Mutating a nanobody against a Pseudomonas CUB domain-containing protein

The target was a CUB domain-containing protein from Pseudomonas.

Target sequence: MKSPNAFFEAPFLHNTQSPYIMTYDEFLGGKLRCSVVARYPNKIGETLTFYLIADTPYPSLDIIEIYSEQELWGTNVDRTRFSELEGKQVHAFFVVTRDSTFVGFSAMLRFEILAQ

Starting nanobody (both chains are numbered sequentially): EVQLQASGGGLVQPGGSLRLSCAASGITVRSYEMSWYRQAPGKQREVVATIDVRGVTAYQDSVEGRFTISRDMAKNTVYLQMNSLKPEDTAVYFCNADSANVDDGDYWGQGTQVTVSS

Predicted starting complex, target first:
Amino acid sequence: MKSPNAFFEAPFLHNTQSPYIMTYDEFLGGKLRCSVVARYPNKIGETLTFYLIADTPYPSLDIIEIYSEQELWGTNVDRTRFSELEGKQVHAFFVVTRDSTFVGFSAMLRFEILAQ
Amino acid sequence: EVQLQASGGGLVQPGGSLRLSCAASGITVRSYEMSWYRQAPGKQREVVATIDVRGVTAYQDSVEGRFTISRDMAKNTVYLQMNSLKPEDTAVYFCNADSANVDDGDYWGQGTQVTVSS
Repeated sequence: MKSPNAFFEAPFLHNTQSPYIMTYDEFLGGKLRCSVVARYPNKIGETLTFYLIADTPYPSLDIIEIYSEQELWGTNVDRTRFSELEGKQVHAFFVVTRDSTFVGFSAMLRFEILAQ
Repeated sequence: EVQLQASGGGLVQPGGSLRLSCAASGITVRSYEMSWYRQAPGKQREVVATIDVRGVTAYQDSVEGRFTISRDMAKNTVYLQMNSLKPEDTAVYFCNADSANVDDGDYWGQGTQVTVSS
């Protein structure tokens, strides 16, 4: 039995020079915070859980509650919030739920966060 | 109109403590990622501490264990408790409210000066 395809398109890097590389200066976040962004026409009441998977003991994640019906929602990815991801290859995706009920998940974005 | 009013800065000796406050109007702090930034003379602004919508906190390595970000929903205010202050903590401190929605952008308060000097 094959796993189903992802429900939604992969998230993408926002405010980075490269679509697949976050430089160390970008990761520091002092000038302009860089983010992983979902493009999905969410409904108010939905929750997006972003998973940032790397060679770390535990998954890194962020949870976003939808308060408007716009489609671009993101989690800031910087060294203050996600120091464990420094120098790592990251696989990012998001899961959508409503009232704790599964709605769908996205394809994966693969990107690298450069070390100092 | 959104306003973030930062206060509580001042002159303090090394090892001392200060508590910064950021009172918000026009938004509810519960709905935003709230952050403290600082900018020392001649340096770029940097993220010092964050508290997200769920209340999860994160800190820059240089302040972890010494600084605590918190919020009071009833007062619609975010705090930065700064303990064991060092001369290198000297900077203008700014509060920031950032939306998870990409198109909304973010809001900044005016800075409050913290000076750690003997």

All structures and binding effects described here were predicted by computer, not measured in the laboratory.

Round 1. The binder received Ser31Arg in CDR1 and Asp52Asn in CDR2. Ser31 had no lasting contact, while Asp52 sat near the target's similarly charged Asp62. Predicted binding improved, and this design became the running best. Arg31 grazed target Tyr67, Asn52 grazed Asp62, and binder Tyr37 began packing against target Arg33. Replacing an acid with a neutral amide probably relieved repulsion, although Arg31 may also have contributed.

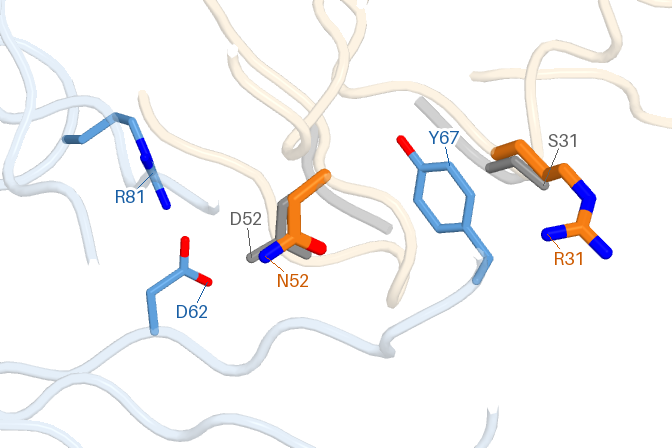
Asp52Asn and Ser31Arg, with old side chains in gray, new ones in orange, and target Asp62, Tyr67 and Arg81 in blue. Throughout, dashed lines are the polar contacts of just the one model drawn; the text counts only contacts that most of the models share.

Round 2. Ala58Val and Tyr59Phe changed neighbors in CDR2. Ala58 had rested against target Thr80 and Arg81, and Tyr59 had only brushed Thr80. The modelled interaction got weaker, and neither mutation was kept. Phe59 still brushed Thr80, but Val58 held only Arg81. Binder Ser35 and Tyr37 lost target Arg33, which instead formed a salt bridge with binder Asp98. The branched valine may have shifted how this face of the nanobody sat.

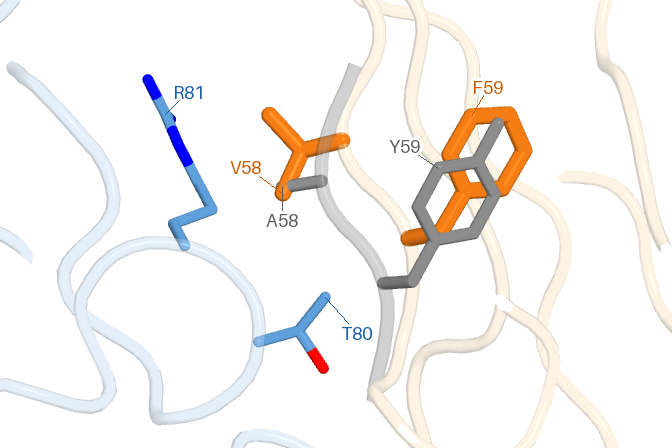
Ala58Val and Tyr59Phe beside target Thr80 and Arg81.

Round 3. Arg54Asp in CDR2 was paired with Ala100Glu in CDR3. Arg54 had formed a salt bridge with target Asp62 and leaned on Ile63, while Ala100 had nestled against target Ile64 and Trp73, its backbone hydrogen-bonded to that of Gly74. Predicted binding was greatly reduced, so the running best stood. No reliable bound arrangement emerged. Plausibly, Asp54 repelled Asp62 and glutamate suited alanine's hydrophobic surroundings poorly.

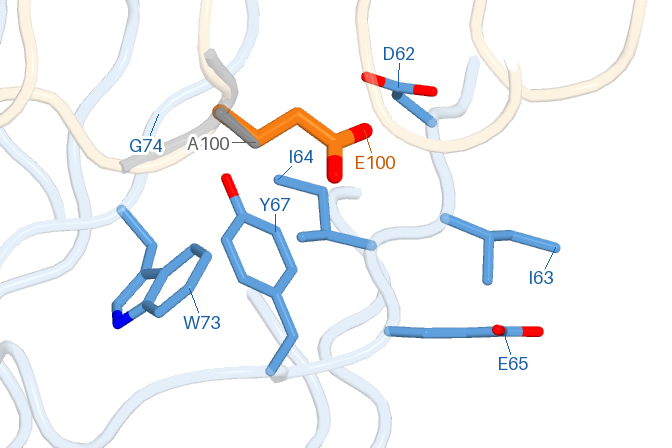
Ala100Glu with target residues including Ile64, Trp73 and Gly74.

Round 4. Arg54Lys and Tyr59Gly replaced the arginine that met target Asp62 and Ile63 and the tyrosine that skimmed target Thr80. The pair reduced predicted binding and was dropped. Lys54 kept Ile63 but moved its salt bridge to target Glu65, and binder Val47 lost contact with target Gly29. Lysine may have been an imperfect substitute for arginine's broad charged group, or the flexible glycine may have loosened CDR2.

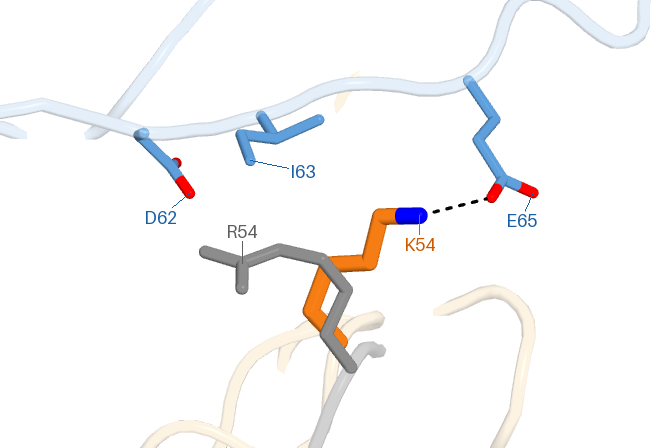
Arg54Lys near target Asp62, Ile63 and Glu65.

Round 5. Val53Thr altered a CDR2 residue with no stable contact, and Val102Ile a CDR3 residue that lay against target His14, Val37, Leu72 and Trp73. The modelled interaction got stronger, and both mutations entered the running best. Ile102 retained the first three contacts and valine's backbone hydrogen bond with Leu72, but not Trp73. Its extra carbon may have filled this largely hydrophobic patch better, though an indirect effect of Thr53 could not be excluded.

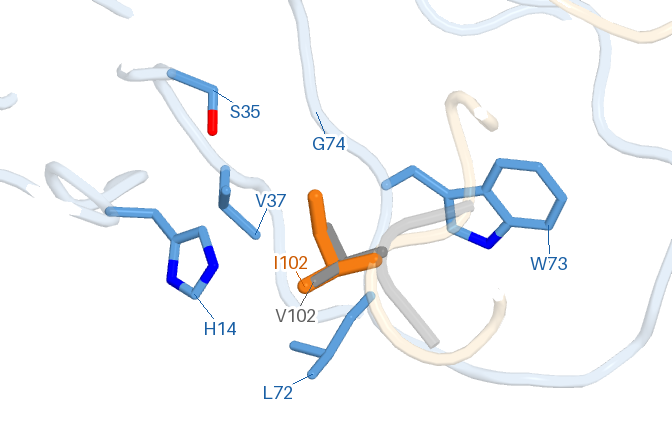
Val102Ile among target His14, Val37, Leu72 and Trp73.

Round 6. Ile102Ala and Asp104Tyr both fell in CDR3. Ile102 had covered target His14, Val37 and Leu72, whereas Asp104 had scarcely reached target Gln70 and Leu72. Predicted binding was sharply reduced, and both were discarded. Ala102 kept the same partners and Tyr104 hydrogen-bonded to Gln70, but binder Glu33 now lay near the negative charge of target Asp62. Alanine probably buried less hydrophobic surface, and the bulky tyrosine may have shifted the fit.

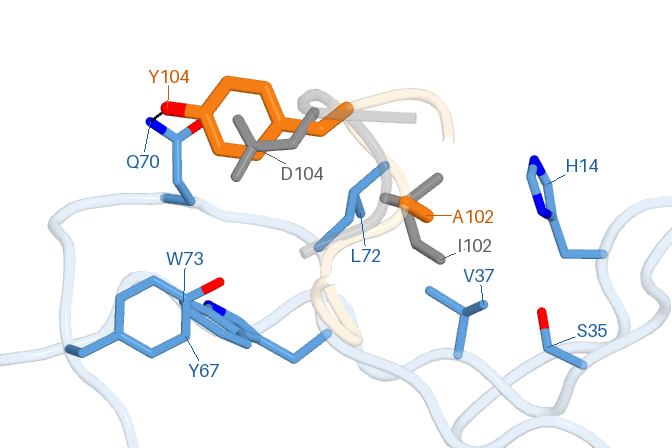
Ile102Ala and Asp104Tyr with target His14, Val37, Gln70 and Leu72.

Round 7. Asn101His in CDR3 accompanied Ile102Val, which restored valine at the patch around target Val37. Asn101 had packed against target Gln70 and Trp73 and hydrogen-bonded to the Leu72 backbone. The modelled interaction got weaker, leaving the running best in place. His101 gained a hydrogen bond to Gln70 but lost the one to Leu72, and Val102 regained Trp73. Either the lost bond or the smaller side chain at 102 could have been responsible.

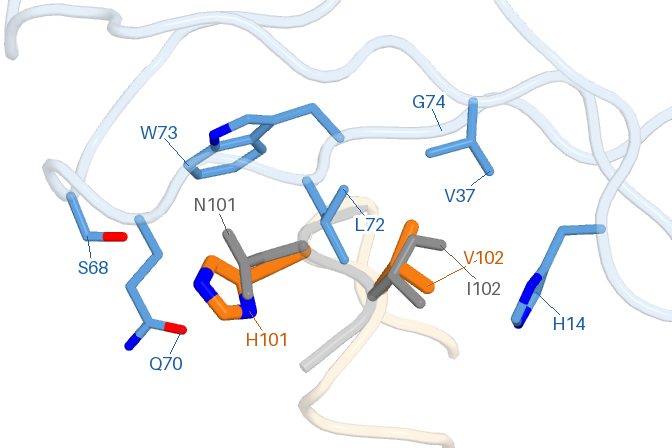
Ile102Val and Asn101His near target Val37, Gln70, Leu72 and Trp73.

Round 8. Ile102Leu and Asp103Pro were made together in CDR3. Ile102 had held target Leu72 through both packing and a backbone hydrogen bond, while Asp103 had lightly touched target Gln70 and Leu72. A much weaker modelled interaction ruled the pair out. Leu102 still met target His14 and Val37 but lost both links to Leu72. Leucine's different branching or proline's constrained backbone may have pulled the loop away from the target strand.

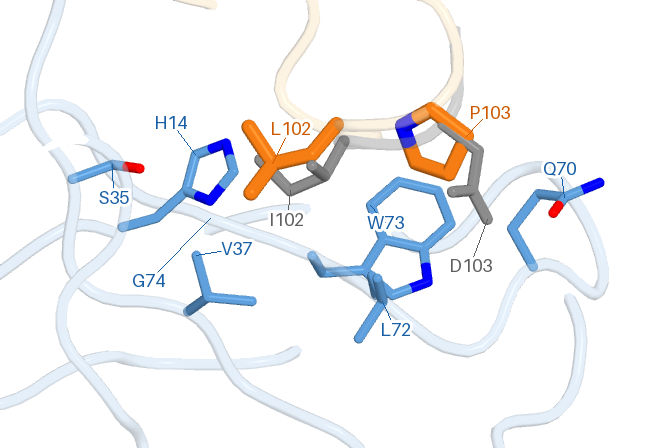
Ile102Leu and Asp103Pro beside target His14, Val37, Gln70 and Leu72.

Round 9. Glu33Tyr in CDR1 was combined with Ala100Glu. Binder Glu33 had formed salt bridges with target Arg33 and Arg81 and a hydrogen bond with Asn76, and Ala100 had contacted target Ile64 and Gly74. Predicted binding was greatly reduced, and neither was retained. The complex could not be modelled with confidence. Removing the acid between two arginines and adding one beside hydrophobic Ile64 were both plausible costs.

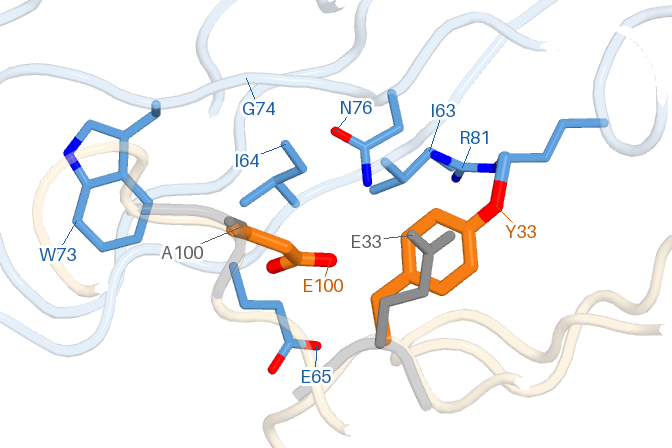
Ala100Glu and Glu33Tyr with target Ile64, Gly74, Asn76 and Arg81.

Round 10. Thr50Arg in CDR2 came with Asn101Ile. Thr50 had made glancing contact with target Arg33 and Arg81, and Asn101 had engaged target Gln70, Trp73 and the Leu72 backbone. Predicted binding was essentially unchanged, and the running best stayed. Arg50 formed a salt bridge with target Asp78, and Ile101 packed against target Tyr67, Gln70 and Trp73. These gains may have been offset by lost hydrogen bonds, from position 101 to Leu72 and from binder Ser99 to Tyr67.

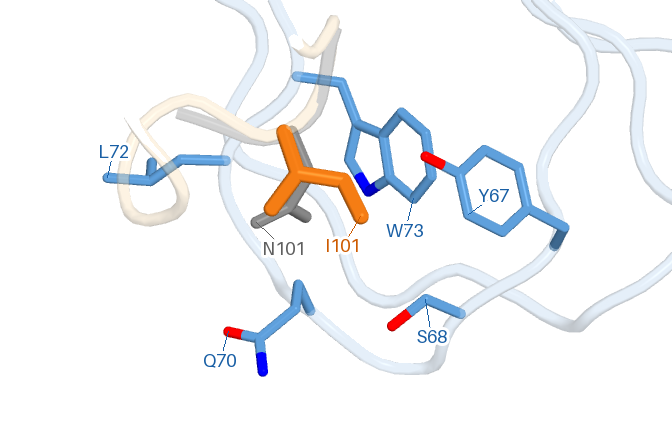
Asn101Ile among target Tyr67, Gln70, Leu72 and Trp73.

Round 11. Glu33Arg reversed the charge that had paired with target Arg33 and Arg81, and Asn101His replaced the amide bonded to the target's Leu72 backbone. The modelled interaction got far weaker, and the design was set aside. It gave no dependable pose from which to read contacts. A positive side chain facing two arginines was probably repelled, although the histidine's share was unknown.

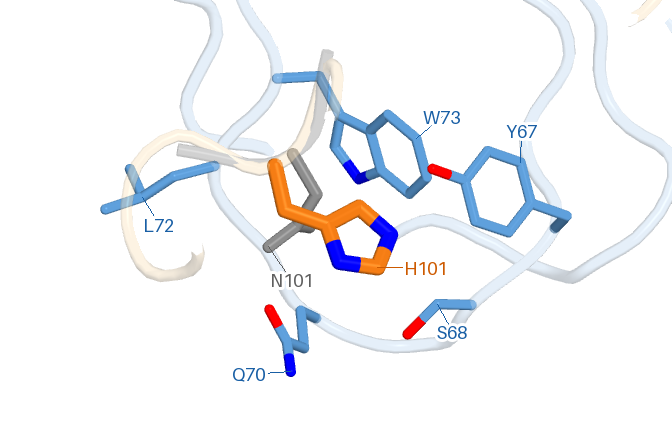
Asn101His beside target Tyr67, Gln70, Leu72 and Trp73.

Round 12. Thr50Arg and Tyr59Phe changed two lightly engaged residues, the first near target Arg33 and Arg81 and the second near target Thr80. Together they reduced predicted binding and were not carried forward. As in round 10, Arg50 reached target Asp78 while binder Glu33 lost its packing against Arg81. The added arginine may have disturbed this charged cluster. Phe59 touched Thr80 as faintly as tyrosine had, so the contacts did not reveal its role.

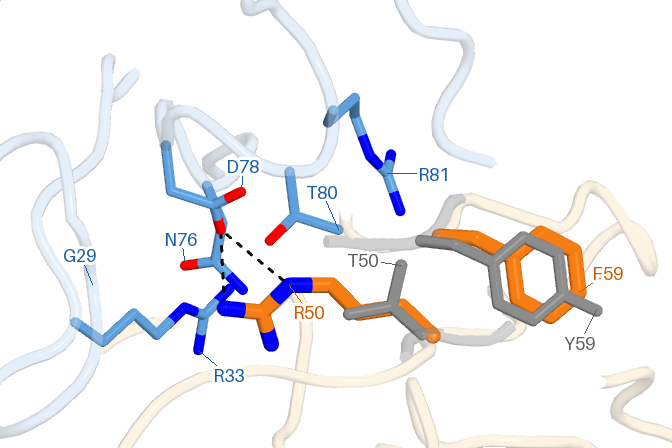
Thr50Arg and Tyr59Phe with target Arg33, Asp78, Thr80 and Arg81.

Round 13. Tyr59Val was paired with Asp98Asn in CDR3. Tyr59 had brushed target Thr80, and Asp98 had hydrogen-bonded to target Asn76. Predicted binding improved, making this the running best. Val59 and Asn98 made the same contacts as their predecessors, which left the gain unexplained. Shedding a negative charge while keeping the hydrogen bond may have helped, as may valine's effect on the local backbone.

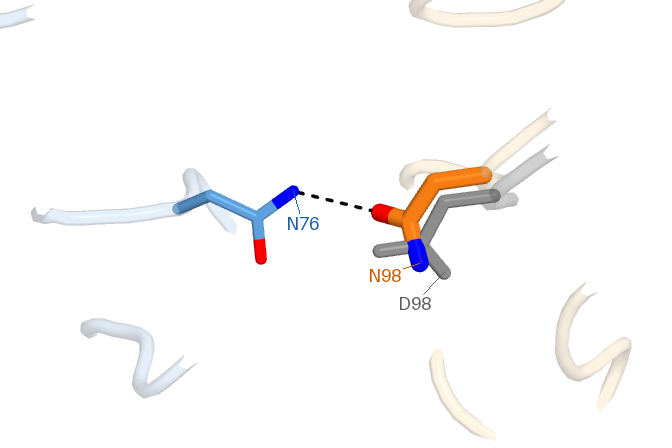
Asp98Asn next to target Asn76.

Round 14. Glu33Tyr was tried with Ser99His in CDR3. Glu33 had linked target Arg33, Asn76 and Arg81, and Ser99 had hydrogen-bonded to target Tyr67. The modelled interaction became much weaker, and both were dropped. His99 kept that bond and added packing against target Trp73. Tyr33 hydrogen-bonded to target Asp62, but both salt bridges vanished, and binder Ser35 and Tyr37 lost their hold on target Arg33. Breaking this network probably outweighed the new contacts.

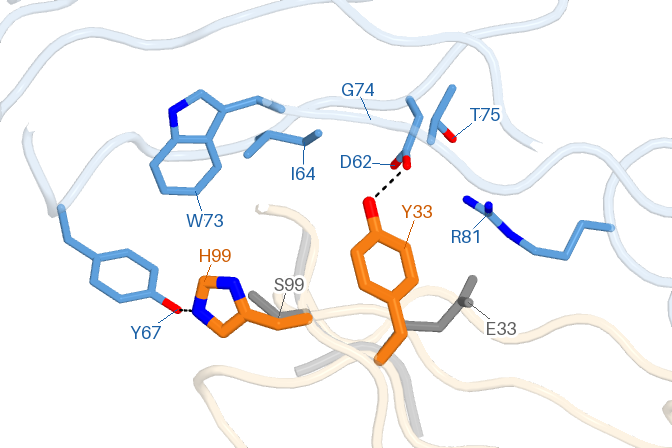
Glu33Tyr and Ser99His near target Asp62, Tyr67, Trp73 and Arg81.

Round 15. Glu33Tyr and Ala100Glu were repeated on the updated running best, where Glu33 still bridged target Arg33 and Arg81 and Ala100 still met target Ile64 and Gly74. Predicted binding was again greatly reduced, and the pair was rejected. This time contacts could be read: Glu100 kept the Gly74 backbone bond and lay against target Ile64 and Trp73, while the arginine network came apart as in round 14. Lost salt bridges and a charge against a hydrophobic surface may both have mattered.

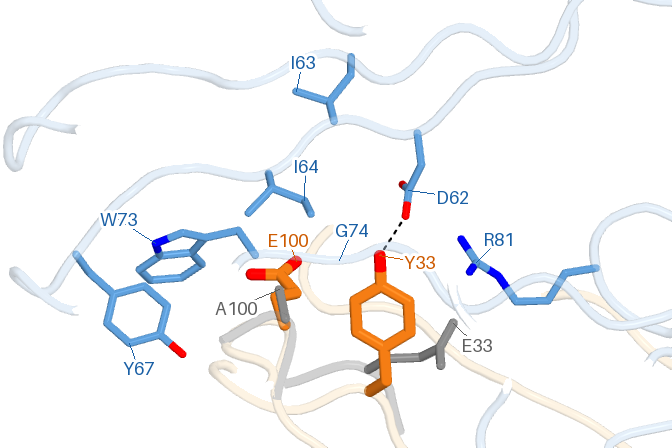
Ala100Glu and Glu33Tyr with target Asp62, Ile64, Trp73 and Arg81.

Round 16. Arg31Ser and Asn52Asp restored two starting residues. By now Arg31 packed against target Tyr67, and Asn52 hydrogen-bonded to target Asp62. The modelled interaction got weaker, so Arg31 and Asn52 stayed. Ser31 found no steady partner, and Asp52 again put a negative charge near Asp62. This mirrored round 1 and fitted the idea of repulsion, still without separating the two mutations.

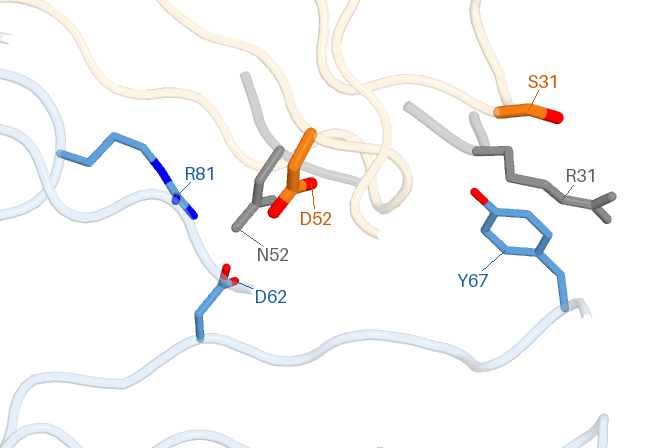
Asn52Asp and Arg31Ser beside target Asp62, Tyr67 and Arg81.

Round 17. Ala100Glu and Asn101His changed adjacent CDR3 residues. Ala100 had contacted target Ile64 and Gly74, and Asn101 target Gln70, Leu72 and Trp73. Predicted binding was steeply reduced, and neither was kept. Glu100 again lay against Ile64 and Trp73, while His101 added target Tyr67 but lost the hydrogen bond to Leu72. Every design containing Glu100 fared badly, suggesting a penalty for partly burying its charge, although it was never tested alone.

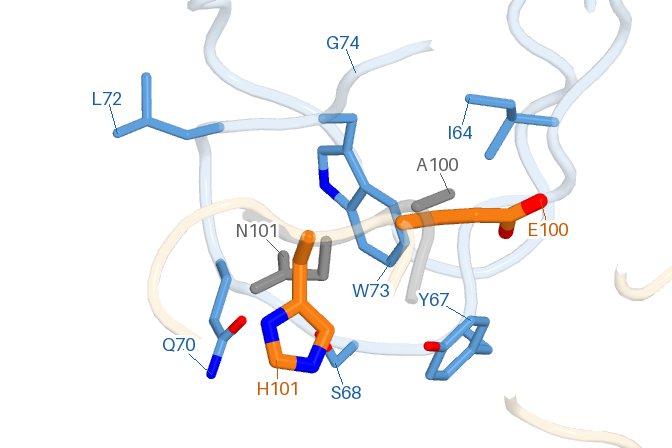
Asn101His and Ala100Glu among target Ile64, Tyr67, Gln70, Leu72 and Trp73.

The best design overall came from round 13 and carried Ser31Arg, Asp52Asn, Val53Thr, Tyr59Val, Asp98Asn and Val102Ile. Its interface was modelled with confidence, and its predicted binding was greatly improved over the start.

Final sequence: EVQLQASGGGLVQPGGSLRLSCAASGITVRRYEMSWYRQAPGKQREVVATINTRGVTAVQDSVEGRFTISRDMAKNTVYLQMNSLKPEDTAVYFCNANSANIDDGDYWGQGTQVTVSS

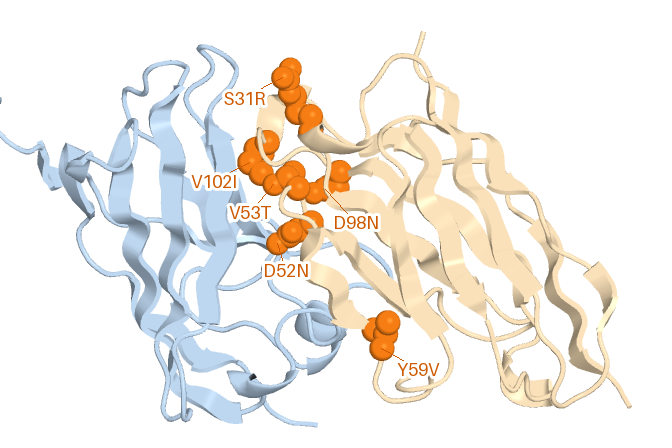
The final complex, with the target in pale blue, the binder in pale orange, and side chains that differ from the start as orange spheres.

The predictions favored a binder that satisfied two different surfaces. At the target's basic patch, they favored an acid at binder position 33, pairing with target Arg33 and Arg81 and supported by hydrogen bonds from binder Ser35 and Tyr37. The framework extended this face, with Val47 against target Gly29 and Thr80, and Asp61 paired with target Arg79. Around the neighboring target Asp62 and Ile63, the preferred designs had a neutral amide at 52 and arginine at 54.

Along the target strand from Leu72 to Gly74, the predictions favored a CDR3 that made backbone hydrogen bonds through positions 100 and 102. That loop did best with a small alanine at 100 and isoleucine at 102, against target His14, Val37 and Leu72. Neutral polar side chains at 98, 99 and 101 supplied further hydrogen bonds, though isoleucine at 101 was tolerated alongside Arg50, and binder Arg31 added packing against target Tyr67.

The predictions disfavored tyrosine or arginine at binder position 33, acids at 52, 54 or 100, histidine at 101, a smaller side chain at 102, and leucine at 102 followed by proline. Because mutations always came in pairs, each single-position preference remained an inference. Across the rounds, new contacts did not improve predicted binding when they came at the expense of the arginine network or the bonds to the target's backbone.